Client: A phenylalanine stands out on this target's helical face, among aliphatic side chains and next to a proline. The protein is zinc finger BED domain-containing protein 4-like from Hydra vulgaris, possibly just one domain of it.

The target sequence is MLESWEINAPRRHILFKDSAANMSLGSKLIQISSVHCAIHLLQLVIKDAVLSQILVIDLLAKARQIVGHFNHSSKACTEFKLLQQQQNENTPLLLVQDVPTRWDSAYLMLERLQKLKRAVQMYLADHNELPTFASNDWKLIENLLYVLKPFYELTNAMSSEICSLSTVVPNICTLQRFLSKTDQKDDAVQITKQLIKPLNKRFFSHDNLNITD

The starting binder, a 65-residue minibinder, is NDDADILRALLALIAMGRRLARYLKSFGKIVEEFERSLDEAEEHVKASYPDAYEEIQEEERRRRS

This is the structural model for those sequences.
Amino acid sequence: MLESWEINAPRRHILFKDSAANMSLGSKLIQISSVHCAIHLLQLVIKDAVLSQILVIDLLAKARQIVGHFNHSSKACTEFKLLQQQQNENTPLLLVQDVPTRWDSAYLMLERLQKLKRAVQMYLADHNELPTFASNDWKLIENLLYVLKPFYELTNAMSSEICSLSTVVPNICTLQRFLSKTDQKDDAVQITKQLIKPLNKRFFSHDNLNITD
Amino acid sequence: NDDADILRALLALIAMGRRLARYLKSFGKIVEEFERSLDEAEEHVKASYPDAYEEIQEEERRRRS
């Protein structure tokens, strides 16, 4: 009769025998997967809701043309820094180019344009070959920054949490090496492998986020 | 109306942000700051597009009647 509860519950063995660190590791792995899914969903939502708007597409095209001008002309960069110094800026800045596939880089490009608005306006007034930002363009930049800022800060804060959890990845690798050597038939090894498997897959699978829409 | 279209998109993103905040409640203080910033952004966009906001509100009243 006593073949025993302990023998017949091997799948929980490692979770009950080991320190709380192993149970905490499982919770941290689930937490990382949840953050990854949320960040991917956010990218899809921002892209589909806001960056697809015609006015935003046109605004970003203007911004890229202006910023790209400075990327290809050291003379333009020197002139732009001089304009900032005329406005009492002791440490002049350059504009920042976006990466079109990343909404956060577009946010940073617009944020820098807005930060340097006065110098940008003065430069564009003397350079008719470049597009200009009308008052409605600057209004759109300001409102995009206000709306996107919470998402940018959330993404950074959650990415910092992932970096704090980055010590977990080496521990997962160590655990996987240990499980490979030990093995076998059943036991806590199989339970732990089952817990790790979906998290590894979700880190690199874009398809998992498409379903939640 | 271009202004209404952009304001509608901005408000929709803010609303999705509030849904995301409920999903991420386990990150307590980070989520509280995120929600506060969404409230600030909403007030700003409403003030920036007052005619479009009134138009959107009137559309909502018609849909409910």

How do they meet?

Consultant: The binder lays two helices against the target, and both reach that phenylalanine, the target's F151. Every structure and outcome here is a computed prediction, with no experimental check. Each round is compared with the parent, meaning the best design so far.

Client: What is the binding consequence of F34G?

Consultant: Reduced binding is predicted. The binder's F34, in its second helix, covers the target's P150, F151 and L154. With glycine there, no reliable pose emerges. Glycine probably leaves that greasy patch bare and may loosen the helix too. The parent stays.

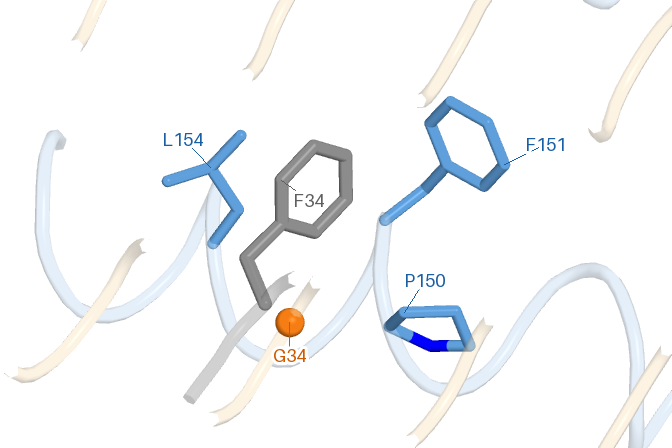
F34G beside the target's P150, F151 and L154, with the old side chain gray, the new one orange and target residues blue. In every panel, a dashed line is a polar contact in that particular model; the description keeps to bonds found in a majority of the models.

Client: Does I14F weaken the interaction?

Consultant: Yes, the prediction is weaker, so I14 stays. This first-helix isoleucine rests against the target's V147, whereas the variant has no convincing placement. The ring is just as hydrophobic, so its size or shape may be the trouble.

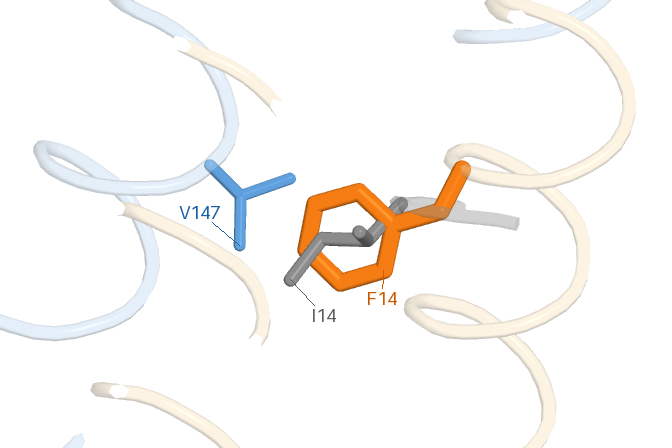
I14F shown with the target's V147.

Client: Does L10M strengthen binding?

Consultant: Yes, it strengthens predicted binding. In the first helix, leucine touches the target's V50 and V147; methionine keeps V147 and trades V50 for N143 and L144. Its flexible, unbranched chain plausibly fits better along that target helix. Elsewhere, the binder's I6 picks up the target's V56, while I14 slips away from V147. L10M joins the parent.

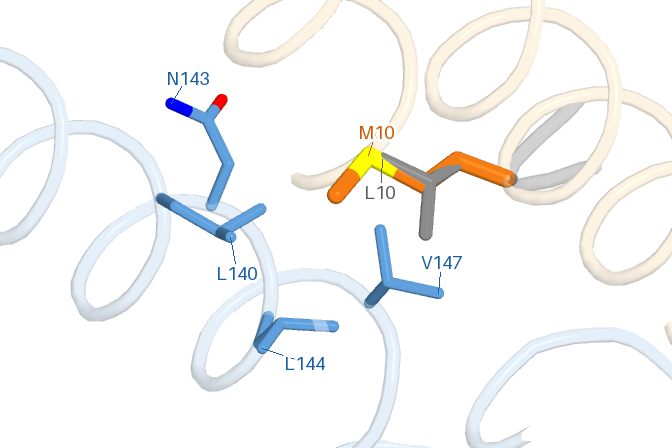
L10M near the target's L140, N143, L144 and V147, with the old binder laid onto the new pose.

Client: With I14E, would the complex be more or less stable?

Consultant: Much less stable, by prediction, and the swap is dropped. The binder's I14 now only grazes the target's V147, yet glutamate leaves the pose uncertain. So light a contact hardly explains this. Perhaps a charge is costly beside hydrophobic surface, or isoleucine supports the binder's own fold.

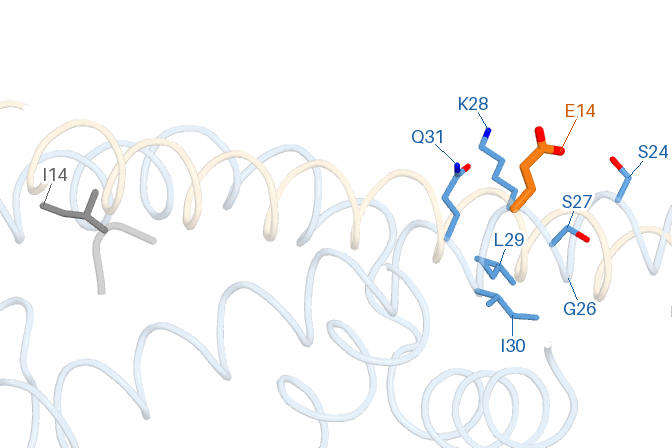
I14E laid onto the parent's pose, with target residues including S27, K28, L29 and Q31.

Client: Does L38F improve binding, or is it a liability?

Consultant: It's a predicted liability, so leucine stays. Either side chain lies against the target's P150 and F151 from the second helix, but the pose moves. The binder's L24 loses the target's L154, while its I14 regains V147, its Y23 meets F178 and its R19 forms a salt bridge with D186. Those gains don't compensate, perhaps because the ring forces a poorer overall fit.

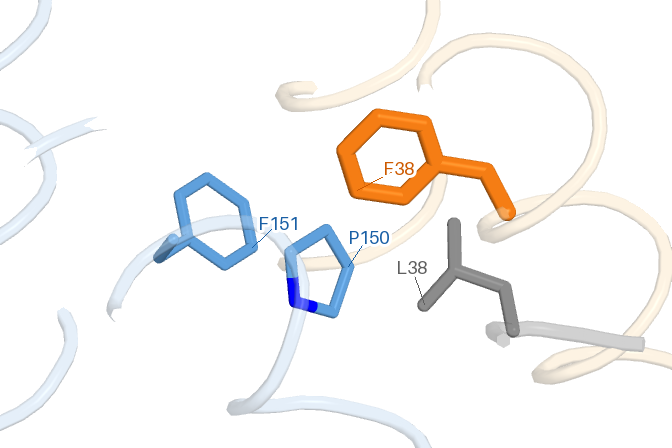
L38F against the target's P150 and F151.

Client: Up, down or flat: how does A41W affect binding?

Consultant: Sharply down in the prediction. The binder's A41 holds the second helix close to the target's Y146 and V147. With tryptophan, no dependable pose is found, likely because a gap suited to a methyl group cannot take an indole. Alanine remains.

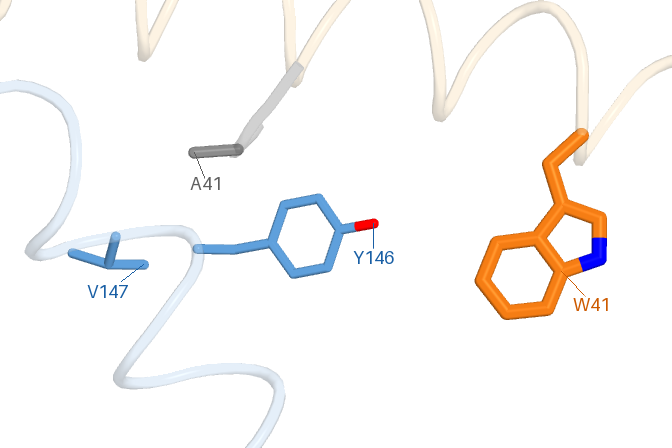
A41W laid onto the parent's pose, beside the target's Y146 and V147.

Client: Sum up the effect of N1E together with L38W.

Consultant: Greatly reduced binding is expected, and neither is kept. The binder's first residue makes no lasting target contact in either form. Tryptophan still meets the target's P150 and F151, but the pose changes, separating the binder's I30 from the target's A157 and its F34 from F151. Crowding at position 38 would agree with L38F, though the pairing prevents assigning blame.

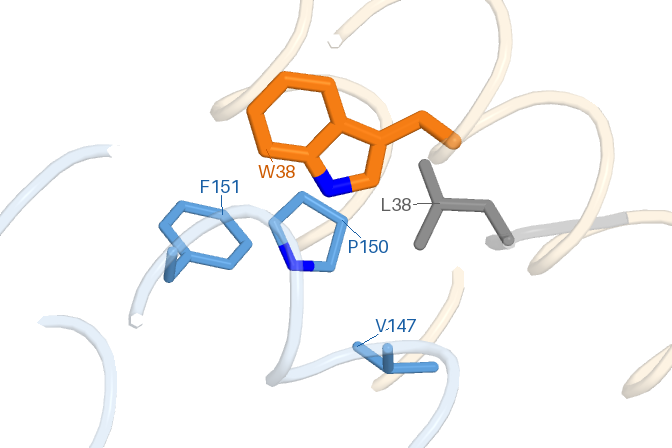
L38W with the target's V147, P150 and F151.

Client: Do D5N and M16L together weaken the interaction?

Consultant: No, the modelled interaction tightens greatly, and both first-helix swaps enter the parent. Position 5 brushes the target's Q53 before and after, and position 16 stays against L42 and V45. The binder resettles, its S26 gaining a hydrogen bond to the target's Q31 and its I6 losing L55. Removing a negative charge might help, as might a less flexible hydrophobic chain, but the contacts don't explain so large a gain, and neither swap can be credited alone.

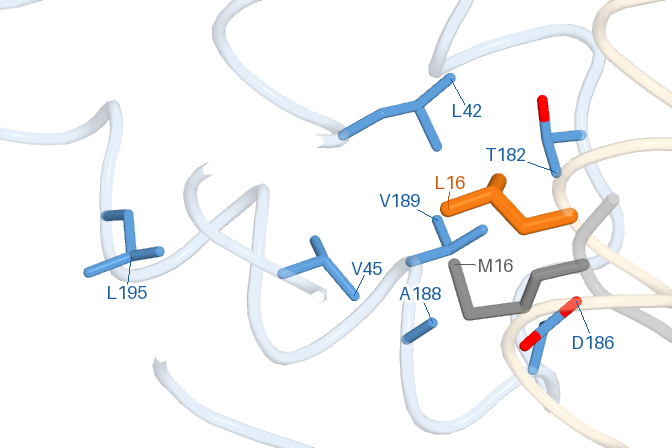
M16L with the target's L42, V45 and nearby residues including V189 and L195.

Client: Does V45S strengthen binding?

Consultant: No, predicted binding gets much weaker, so valine stays. The binder's V45, in the second helix, sits against the target's N143; serine only skims N143 and V147. The binder's Y23 also loses the target's S34. Although asparagine is polar, the position seems to need valine's nonpolar bulk more than a hydroxyl.

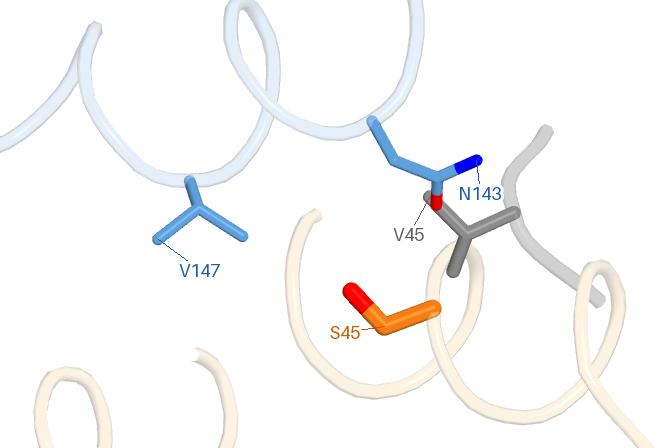
V45S near the target's N143 and V147.

Client: Would L13Y make the complex more or less stable?

Consultant: Far less stable, as computed. From the first helix, the binder's L13 nestles among the target's I46, V50, V147 and F151. Tyrosine yields no trustworthy pose. It probably overfills this hydrophobic pocket and buries a hydroxyl without a partner. The parent keeps leucine.

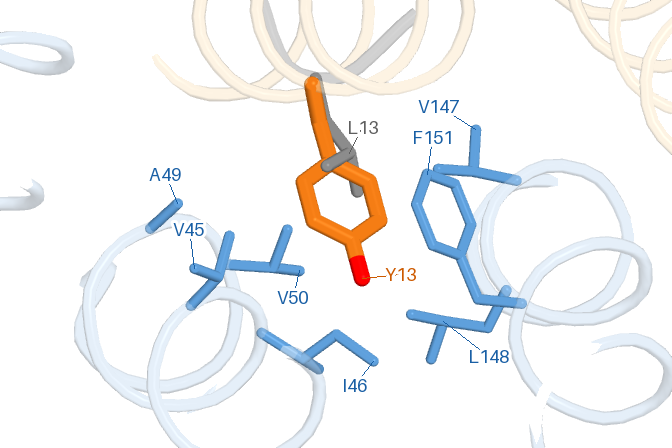
L13Y among target residues including I46, V50, V147 and F151.

Client: Is K29Y an improvement or a liability?

Consultant: It's a large predicted improvement. The lysine, in the loop between the binder's helices, has no consistent hold on the target. Tyrosine lies against the target's Q31, V35 and M158 and hydrogen-bonds to E161, so ring and hydroxyl both appear useful. As the pose adjusts, the binder's L20 gains the target's L154, while its S26 loses the bond to Q31, its F27 leaves M158 and its I30 leaves A157. K29Y is carried forward.

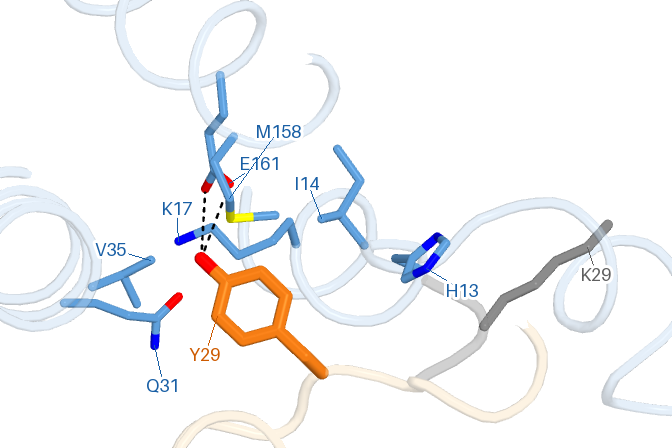
K29Y with target residues including Q31, V35, M158 and E161, the old binder laid onto the new pose.

Client: Up, down or flat for F27Y?

Consultant: Flat, in the prediction. At the end of the first helix, phenylalanine touches the target's Q31 and S34. Tyrosine touches Q31 and V35 and adds a hydrogen bond to Q31 involving the backbone. Such a bond may merely replace one with water. The parent is unchanged.

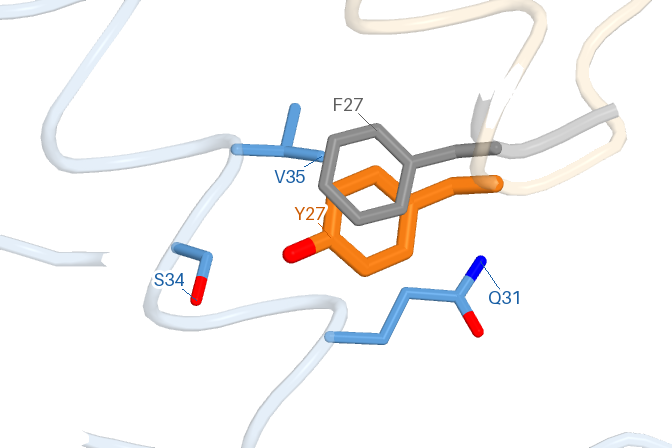
F27Y beside the target's Q31, S34 and V35.

Client: What do L24F and I30K together do to binding?

Consultant: Predicted binding is essentially unaltered, and neither is adopted. In the first helix, phenylalanine keeps leucine's contacts with the target's V35 and L154 and adds A38, but the binder's L20 loses L154. Loop position 30 has no regular target contact as isoleucine or lysine. The packing changes may cancel, though the separate effects are unknown.

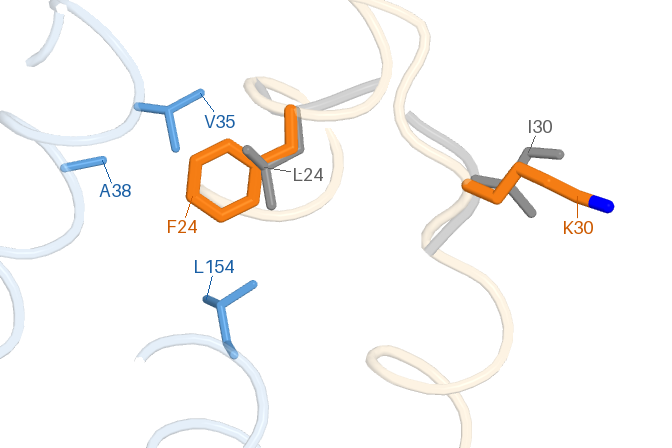
The L24F and I30K variant near the target's V35, A38 and L154, with the old binder laid onto the new pose.

Client: Does Y23F weaken the interaction?

Consultant: No, the modelled interaction is about the same. This first-helix tyrosine touches the target's A38, and phenylalanine also reaches S34 and F178. The hydroxyl looks dispensable, but the added contacts bring no clear benefit, so Y23 stays.

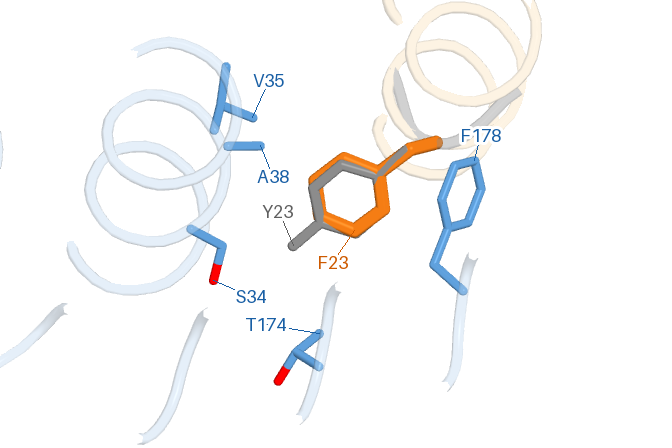
Y23F with target residues including S34, A38 and F178, the old binder laid onto the new pose.

Client: Does Y49L strengthen binding?

Consultant: No, predicted binding stays about level, and the swap isn't kept. Just past the second helix, tyrosine leans on the target's K139 and N143, which leucine scarcely reaches. The binder's S48 loses its packing and backbone hydrogen bond with K139, and its E40 loses the target's Y146. Far away, the binder's Y29 meets the target's F16, and its I30 contacts L15, with a hydrogen bond between backbones. Those gains may offset the losses.

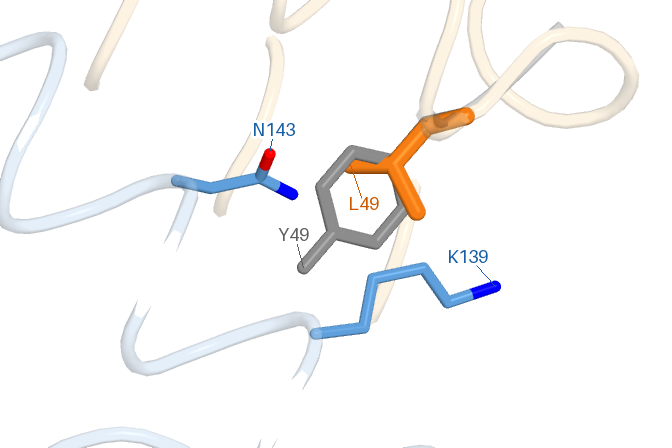
Y49L near the target's K139 and N143, with the old binder laid onto the new pose.

Client: With L13Y and F34V together, is the complex more or less stable?

Consultant: It is predicted to be much less stable, and both are discarded. In the parent, the binder's L13 fills the pocket of the target's I46, V50, V147 and F151, while its F34 covers P150, F151 and L154. The variant has no credible pose. L13Y alone was very damaging in an earlier parent and could account for this, so the effect of F34V remains open.

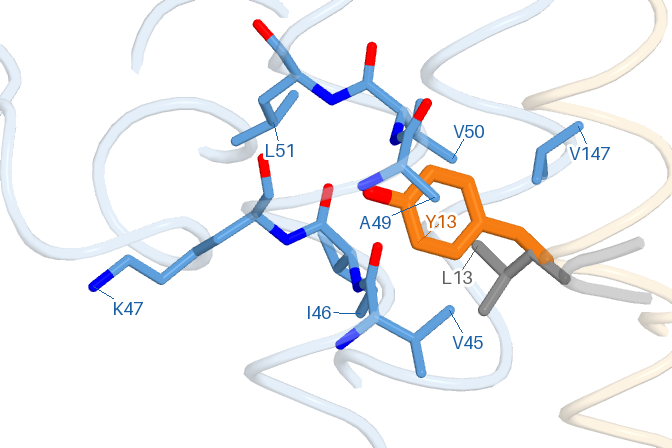
L13Y laid onto the parent's pose, among target residues including I46, A49, V50 and V147.

Client: Which design comes out best?

Consultant: The one carrying D5N, L10M, M16L and K29Y. It is predicted to bind far better than the start, with a confidently modelled interface.

Its sequence is NDDANILRAMLALIALGRRLARYLKSFGYIVEEFERSLDEAEEHVKASYPDAYEEIQEEERRRRS

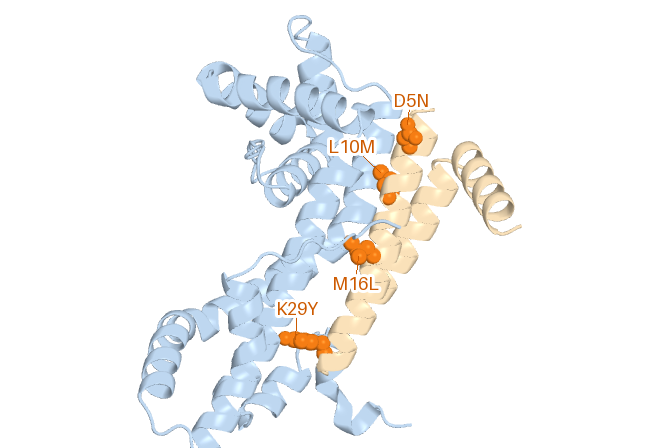
The whole final complex, with the target pale blue, the binder pale orange and side chains that differ from the start as orange spheres.

Client: So what does this target want from a binder?

Consultant: The predictions favor closely fitted hydrophobic side chains around the target's V147, P150 and F151. On the binder, that means leucine at 13 and 38, phenylalanine at 34, isoleucine at 14 and a small alanine at 41. They also favor methionine at 10 and valine at 45 by the target's N143, and a loop tyrosine at 29 that covers V35 and M158 and bonds to E161. Asparagine at 5 and leucine at 16 are supported only as a pair.

Binder positions 23, 27 and 49 tolerate the swaps tried, as do 24 and 30 together, without predicted gain. The predictions argue against larger aromatics at 13, 14, 38 and 41, glutamate at 14, glycine at 34 and serine at 45.